How does a small helical protein grip a surface that is greasy in one place and charged in the next? This site, on a family 2 glycosyl transferase from Thermaceae, sets leucine-rich helices beside loops bearing acidic and basic side chains. A binder must fit against the hydrocarbon while offering partners to the polar groups it takes out of water.

The target sequence: MSEPLATVLIPAYNEEATIAQVVEAVKPAGFPVVVVDDGSSDRTAERAAAAGARVVRLPVNRGKGGAYAAGLAEVVSPYVILLDADLTGLKPEHLRVLLDPLLEGEADMTVGVFRGGRWLSDIGNRITPQLSGQRALARDRLRELPGLAQARYDVELKLTRYARSRGWRVRYVPLEGVGQRLKEEKRGLLAGLAHRLRMYLQILRYALRPKA

The starting minibinder, 94 residues long: SSEELNETLQDIVQYLVLIQMAWAKDNPPALADHRRSLKPLAERARRLDSSLPELYRNLDYLANVDPSDDDFDDEEFAEALANAMRLIAEYFLQ

Modelled complex:
């Protein structure tokens, strides 16, 4: 049997509501799917396994960086595709959008940016894509991130900063129709907040632009 | 230096976004981590430039409020996030 080209790696913490649909959405791409259950107290691990993922269970929450480190032990493919456990609108073609620039030698890491998704209140991904959890890169590049196992929930920020310091070619790619699930009881408040934050983040981007 | 302050404020912006994201996703461990990281950044910004007291009041609230407290107010939390972001944006527009 030939070695898979890429492995999908999904850290999950208390995502029983969405993890199965994320796994099911990506399985048709034909890549192995590894879910790292990061100390969940709900049925996240059970539902990920039932959907066909290989599940790595952590006994306590170690944060997203710790989950990446644990999941990498199960990755034998040259590339890894990182996805969050709460995505909506995900399709197998999005994996190729993330992976193909690497295969074509156009990028060292790709970063997915949400477009046209179900809930646009997650402004951070659109305006601050350096924080996105949707990425692809060579397995060995992720492994070389200093302190990966100890980088809890700021690992995406650390990876972006590391990529910049190493001169990696980072390609931002659109994930059309993809979004993330929001909690219903806060939905109106979150939509209002996201609108205000988007406005201020756009002002900041303008104010911090390189000047001639 | 003003360069050092500007870098600190930009780091604060990134953690404000991370806090909003963790809060929106109802991820208490992530929210706690980001609020913990915010605290020394806010302290550093204040030492570098004490002339932004309204910003620091919002950052102190965000860093120290207990989301599990029965008194926790979602609207107050959201307003503090928006205020902090606005005040930083205003700083950079000057």
């Amino acid at each position: 049997m030939s070695e898979p080209l890429a492995t999908v790696l999904i850290p999950a913490y208390n995502e029983e509501a969405t993890i199965a649909q994320v796994v099911e959405a990506v399985k048709p791409a034909g890549f192995p799917v590894v879910v790292v259950d990061d100390g969940s107290s709900d049925r996240t691990a059970e539902r990920a396994a039932a959907a066909g993922a290989r599940v790595v269970r952590l006994p306590v929450n170690r944060g997203k960086g710790g989950a990446y480190a644990a999941g990498l032990a199960e990755v034998v493919s040259p590339y890894v595709i990182l996805l969050d456990a709460d995505l909506t609108g995900l399709k197998p073609e999005h994996l190729r959008v993330l992976l193909d620039p690497l295969l074509e030698g156009e990028a060292d890491m790709t970063v997915g940016v949400f477009r046209g998704g179900r809930w646009l209140s997650d402004i951070g991904n659109r305006i601050t894509p350096q924080l996105s959890g949707q990425r692809a890169l060579a397995r060995d590049r992720l492994r070389e991130l200093p302190g990966l196992a100890q980088a809890r929930y700021d690992v995406e920020l650390k990876l972006t900063r590391y990529a910049r310091s190493r001169g990696w070619r980072v390609r931002y790619v659109p994930l059309e129709g993809v979004g993330q699930r929001l909690k219903e009881e806060k939905r109106g408040l979150l939509a209002g907040l996201a609108h205000r934050l988007r406005m201020y983040l756009q002002i900041l981007r303008y104010a911090l632009r390189p000047k001639a | 230096s003003s360069e050092e302050l500007n870098e600190t404020l930009q780091d604060i912006v990134q953690y404000l976004v991370l806090i909003q994201m963790a809060w929106a996703k109802d991820n208490p461990p992530a929210l706690a981590d980001h609020r913990r990281s915010l605290k020394p950044l806010a302290e550093r910004a204040r030492r570098l430039d004490s002339s932004l007291p309204e910003l620091y009041r919002n950052l102190d609230y965000l860093a120290n409020v207990d989301p599990s407290d029965d008194d926790f107010d979602d609207e107050e939390f959201a307003e503090a996030l928006a205020n902090a972001m606005r005040l930083i944006a205003e700083y950079f527009l000057q």

The binder meets the target with helices 1, 2 and 4. Nothing here is measured: every structure and outcome is a computed prediction. Each trial makes one replacement in the working design, the best binder so far, and is judged against it.

The binder with Glu79 to Gln is predicted to match the working design. On helix 4, the glutamate forms a salt bridge with target Arg196, whereas the neutral amide only grazes it. That bridge seems to contribute little, perhaps because water competes well for both charges. Glu79 stays.

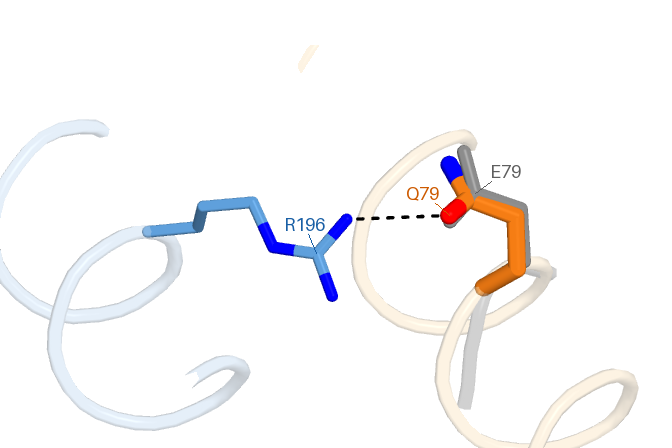
Glu79 to Gln beside target Arg196, with the old side chain gray, the new one orange and the target blue. Dashes in these pictures mark polar contacts in a single prediction; a bond that most other predictions lack is treated as absent in the text.

Basically, Glu75 to Tyr pushes predicted binding neither up nor down. This helix 4 glutamate rests against target Leu189, and the tyrosine hardly reaches that leucine. A large ring offers little unless it lies against something, which may explain the tie. The replacement is set aside.

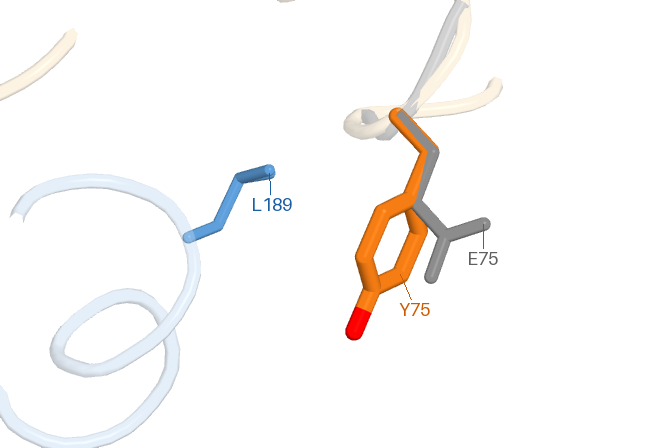
Glu75 to Tyr, shown with target Leu189.

Consider Ala82 to Asp. Relative to the working design, modelled affinity is neither raised nor lowered. The aspartate keeps the contact that this helix 4 alanine makes with target Arg196, adds a salt bridge to it, and touches and hydrogen-bonds to target Tyr200. However, binder Glu79 loses its own bridge to Arg196, so one acid may simply be standing in for another. Ala82 remains.

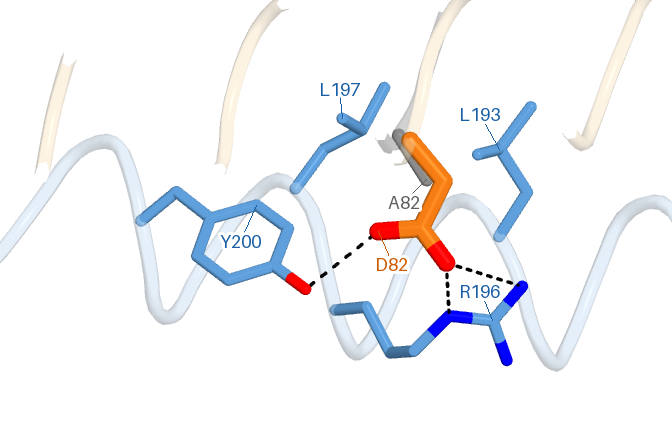
Ala82 to Asp among target Leu193, Arg196, Leu197 and Tyr200.

What Gln14 to Asp does, basically, is leave computed binding as it was. Both residues lie against target Leu157 from helix 1, and the aspartate also forms a salt bridge with target Arg161. The cost of stripping water from a carboxylate plausibly cancels the attraction. The glutamine is kept.

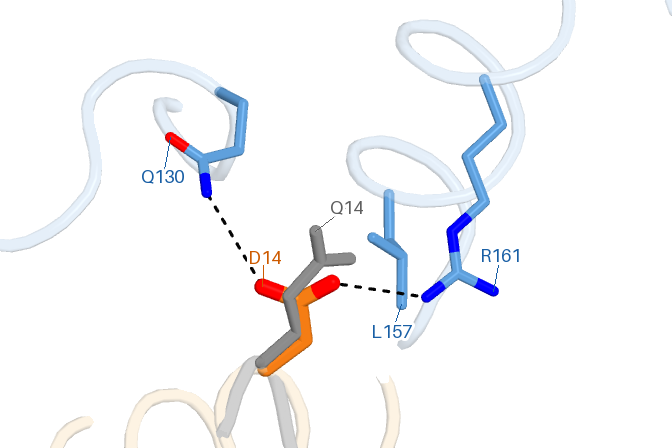
Gln14 to Asp near target Gln130, Leu157 and Arg161.

Should Val13 to Ile be adopted, the target is expected to be held about as tightly. Either side chain on helix 1 meets target Leu204. Elsewhere, binder Ala78 gains contact with target Leu193, and binder Met85 with target Leu204, without evident benefit. Valine appears large enough already, and it stays.

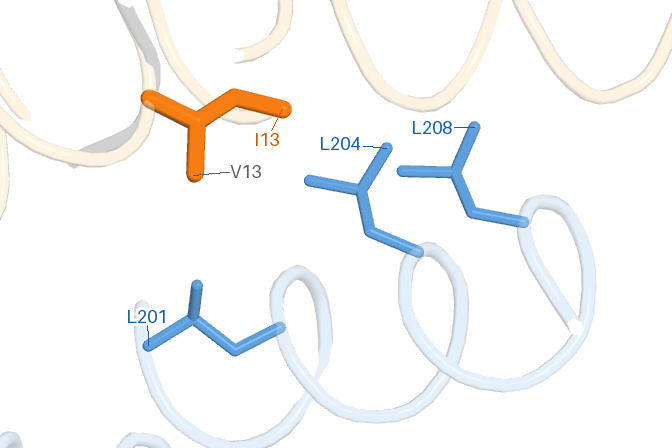
Val13 to Ile with target Leu201, Leu204 and Leu208.

Once Glu75 to Ala is introduced, the binder is predicted to be neither tighter nor weaker. Alanine touches target Leu189 as the glutamate does, although binder Ala78 loses that leucine. With glutamate, tyrosine and alanine all faring alike, position 75 seems to ask for no particular size or charge. The working design is unchanged.

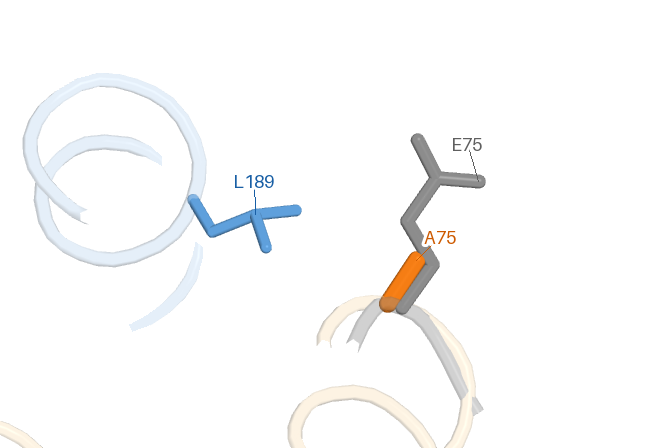
Glu75 to Ala next to target Leu189.

The binder with Ala78 to Gly matches the working design in the prediction. Removing this helix 4 methyl group exchanges contact with target Leu189 for a faint brush with Leu193. Binder Leu81 and Ala82 also part from target Leu193 and Arg196, respectively, while binder Met85 gains target Leu204. Glycine usually destabilizes helices, and the contacts do not explain why it is tolerated here. Ala78 is retained.

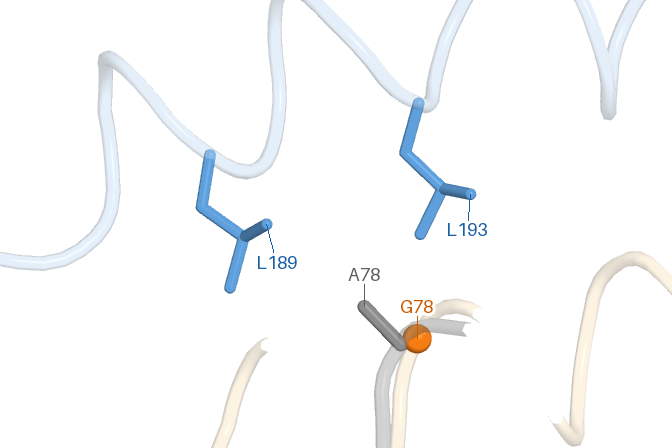
Ala78 to Gly with target Leu189 and Leu193.

Basically, Asp11 to Tyr moves modelled binding nowhere. On helix 1, a salt bridge to target Arg161 gives way to a hydrogen bond and close contact with the same arginine. Among other shifts, binder Ala24 gains a backbone hydrogen bond with target Lys183, and binder Gln20 loses target Leu197. The exchange looks roughly even, and Asp11 stays.

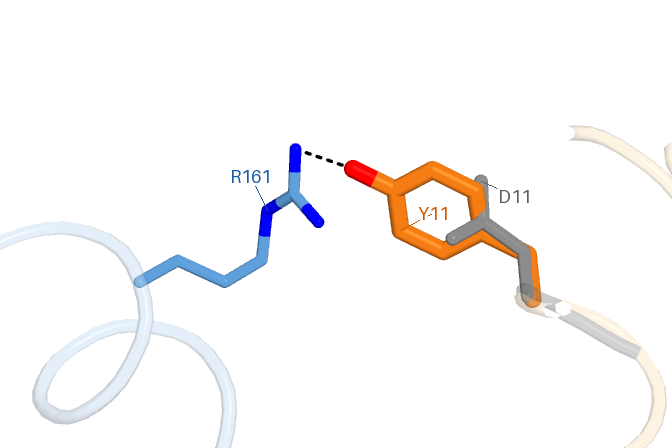
Asp11 to Tyr beside target Arg161.

Consider Ala30 to Tyr. Relative to the working design, predicted affinity is lowered. Both residues touch target Tyr153 from helix 2, but the surroundings change. Binder Pro29 loses target Asn61, binder Asp33 gains target Tyr153, and binder Arg36 comes close to the similarly charged target Arg152. The bulky ring probably shifts how the helix sits against these loops, at some cost in fit and repulsion. The alanine is kept.

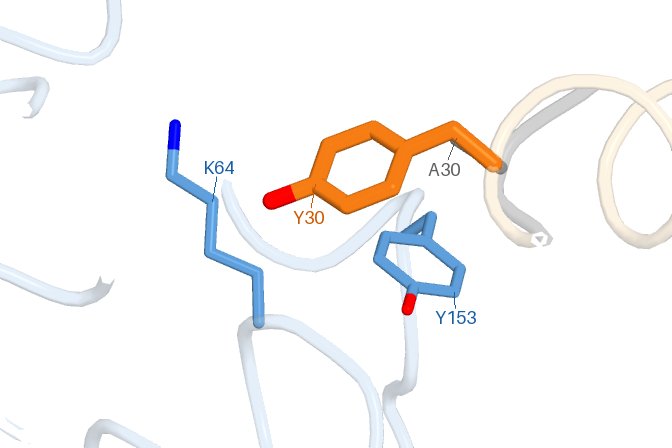
Ala30 to Tyr with target Lys64 and Tyr153.

What Lys25 to Arg does, basically, is boost predicted binding. At the end of helix 1, the lysine forms salt bridges with target Asp84 and Asp86. Arginine preserves them and also lies against target Gln180. Its flat guanidinium group spreads its charge and can donate hydrogen bonds in several directions, which suits neighbouring carboxylates. That fit and the added contact apparently outweigh a new approach to the positive target Lys64. Arg25 enters the working design.

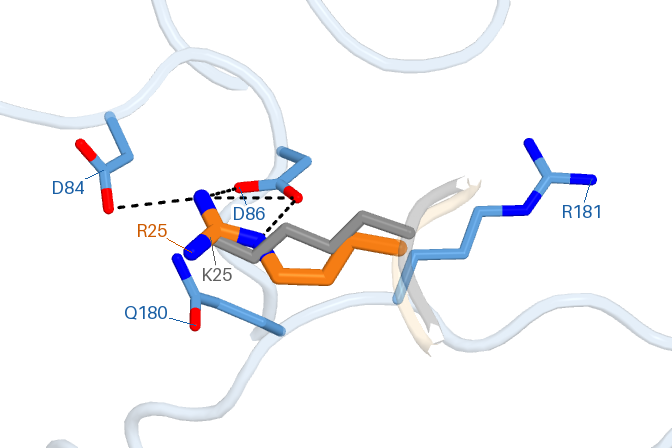
Lys25 to Arg among target Asp84, Asp86, Gln180 and Arg181.

Should Leu18 to Val be adopted, the target is expected to be held more weakly. Both side chains on helix 1 touch target Leu131, but with valine, binder Gln20 loses target Leu193 and binder Met21 loses target Gly124. New hydrogen bonds, from binder Gln14 to target Arg161 and from binder Asp33 to the backbone of target Tyr153, do not rescue it. Valine is shorter and branches nearer the backbone, so it may seat the helix less well. Leu18 remains.

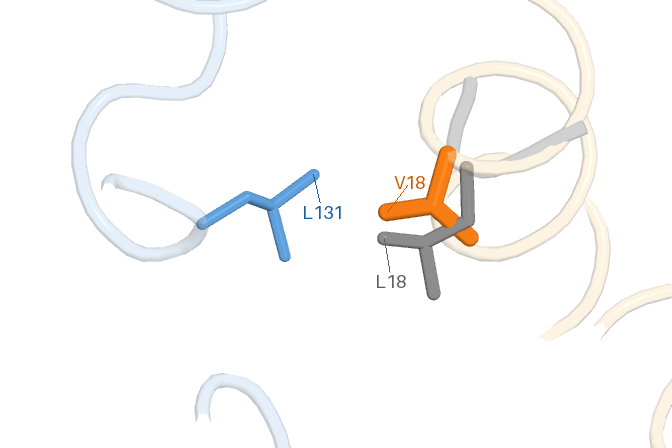
Leu18 to Val beside target Leu131.

Once Met21 to Arg is introduced, the modelled binder becomes neither tighter nor weaker. This helix 1 methionine lies over target Gly124, whereas arginine leans on target Leu131 and hydrogen-bonds to its backbone. Binder His34 and Ser37 also gain hydrogen bonds to target Asp154. These may only repay the cost of bringing a charge into the interface. Met21 stays.

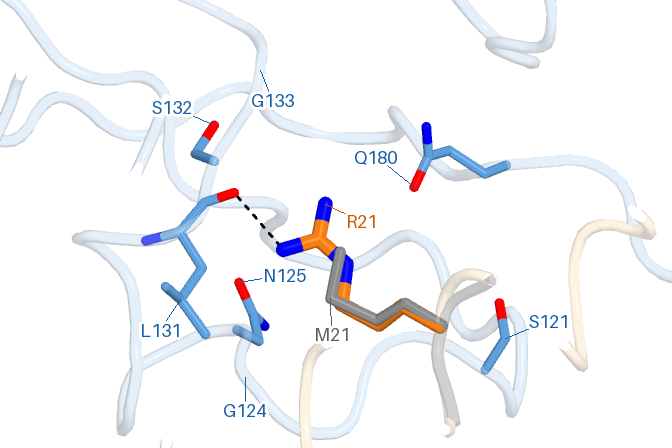
Met21 to Arg with target residues including Gly124, Leu131 and Gln180.

The binder with Arg86 to Leu is computed to match the working design. The arginine on helix 4 touches target Tyr200, and leucine extends that contact to target Arg196 and Leu197. Helix 1 sees both gains and losses: binder Val13 picks up target Leu208, for example, while binder Val17 lets go of target Leu201. Contact seems redistributed more than improved, and the replacement is not carried forward.

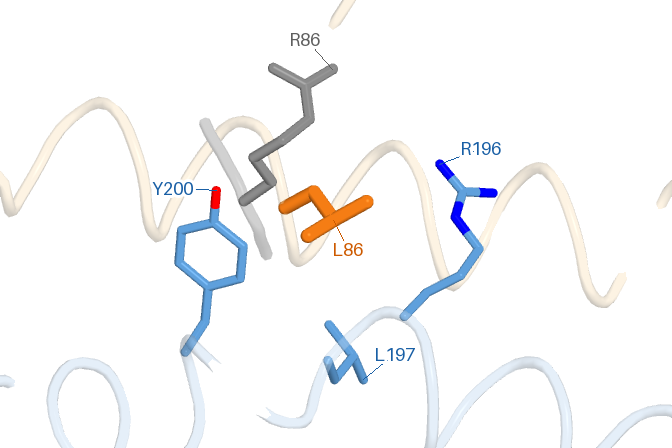
Arg86 to Leu near target Arg196, Leu197 and Tyr200.

Basically, Asp74 to Phe leaves predicted binding level. This helix 4 position switches its contact from target Lys186 to Leu189, a natural partner for a nonpolar ring. Yet binder Glu75 loses that leucine, and binder Met21 and Trp23 lose target Gly124 and Leu193, respectively. The ring may displace as much as it adds. Asp74 is retained.

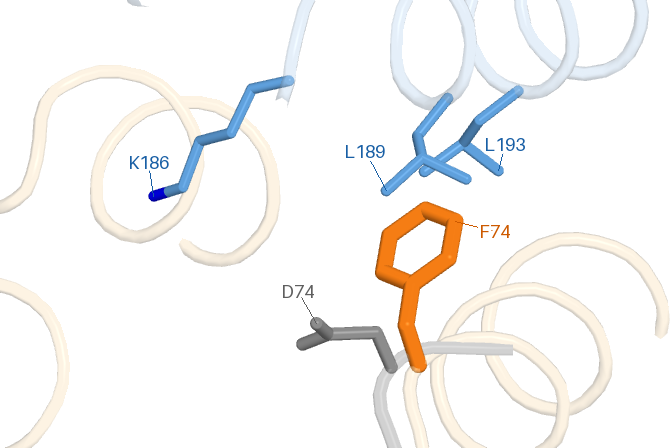
Asp74 to Phe with target Lys186, Leu189 and Leu193.

Consider Gln20 to Val. Relative to the working design, computed affinity is neither raised nor lowered. From helix 1, valine meets the same target Leu193 and Leu197 as glutamine. Nearby, binder Met21 trades target Gly124 for Leu120, and binder Trp23 loses target Leu193. A nonpolar side chain should suit these leucines, but this small one reaches nothing new, which may be why it gains nothing. It is set aside.

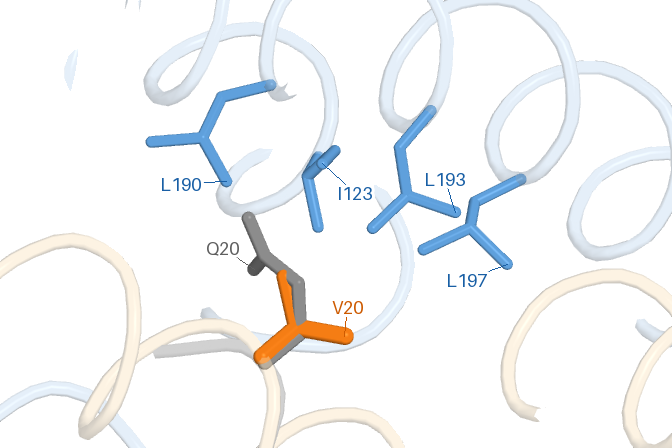
Gln20 to Val among target Ile123, Leu190, Leu193 and Leu197.

What Glu79 to Asp does, basically, is leave expected binding where it was. The shorter acid keeps the salt bridge to target Arg196, while binder Ala89 moves its contact from target Ile203 to Tyr200. Taken with the glutamine trial, this suggests that neither exact length nor charge matters much at position 79. The glutamate stays.

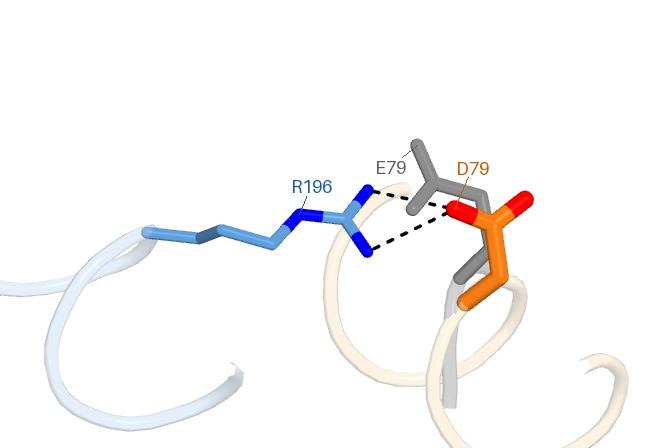
Glu79 to Asp beside target Arg196.

Should Gln20 to Phe be adopted, the target is predicted to be held more tightly. The ring keeps the glutamine's contacts with target Leu193 and Leu197 and reaches on to Ile123 and Ala194. On helix 2, binder Asp33 gains target Tyr153, and binder Ser37 hydrogen-bonds to target Asp154. Since valine brings no benefit here, the likely advantage is a nonpolar side chain large enough to fill the space between these target helices. Phe20 joins Arg25 in the working design.

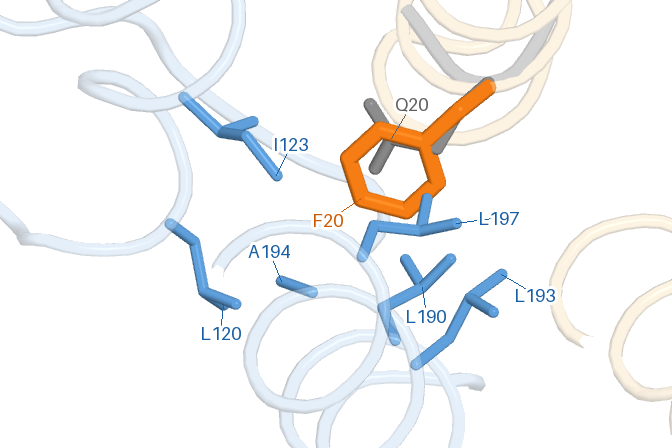
Gln20 to Phe among target Leu120, Ile123, Leu190, Leu193, Ala194 and Leu197.

Once Gln14 to Leu is introduced, the binder is expected to be neither tighter nor weaker. In the current working design, the glutamine hydrogen-bonds to target Arg161. Leucine gives that up to lie against target Gln130 and Leu157, and binder Trp23 gains a backbone hydrogen bond to target Lys183. As with aspartate, a different interaction seems to be worth about the same. Gln14 is kept.

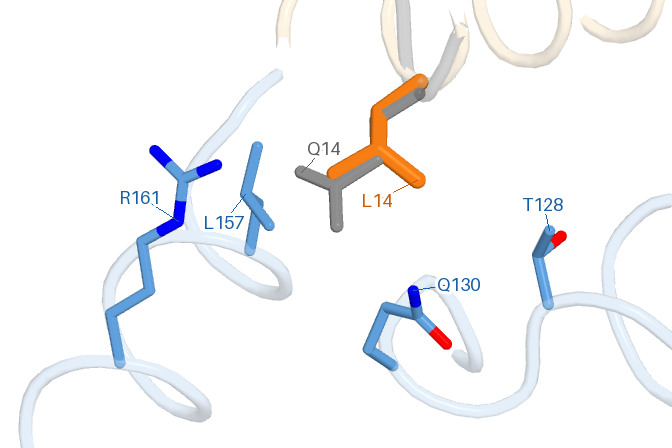
Gln14 to Leu with target Thr128, Gln130, Leu157 and Arg161.

The best design overall carries Lys25 to Arg and Gln20 to Phe. It is predicted to bind far better than the starting design, and its interface is modelled with confidence.

Its sequence: SSEELNETLQDIVQYLVLIFMAWARDNPPALADHRRSLKPLAERARRLDSSLPELYRNLDYLANVDPSDDDFDDEEFAEALANAMRLIAEYFLQ

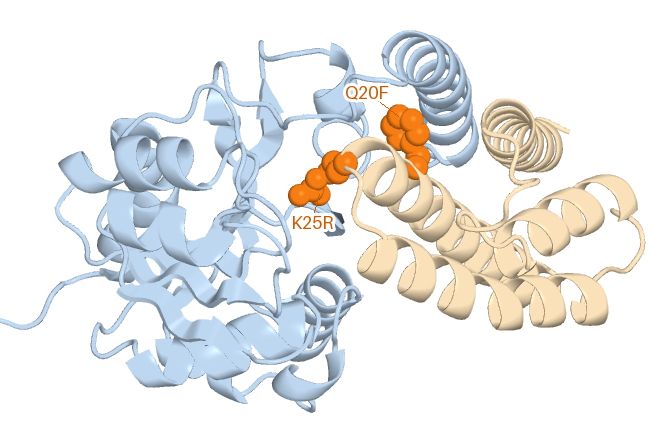
The whole final complex, with the target pale blue, the binder pale orange, and binder Phe20 and Arg25 as orange spheres.

The predictions favor a binder whose helix 1 serves both kinds of target surface. Position 20 does best with a large nonpolar side chain, phenylalanine among those tried, spanning target Ile123, Leu193, Ala194 and Leu197. Position 25 prefers arginine to lysine against target Asp84 and Asp86, and position 18 prefers leucine against target Leu131. On helix 2, a small residue suits position 30 beside target Tyr153.

Around these, binder Val17, Trp23, Met85, Ala89 and Phe92 cover the target's leucine-rich helices, while binder Tyr15, His34 and Ser37 hydrogen-bond to target Asp154, though no trial tests these positions directly. Binder positions 11, 13, 14, 21, 74, 75, 78, 79, 82 and 86 accept the replacements tried with little predicted effect, so an extra salt bridge or contact there should not be assumed to help. The predictions argue against shortening Leu18 to valine, crowding position 30 with a bulky ring, or expecting a small nonpolar residue to do the work of phenylalanine at position 20.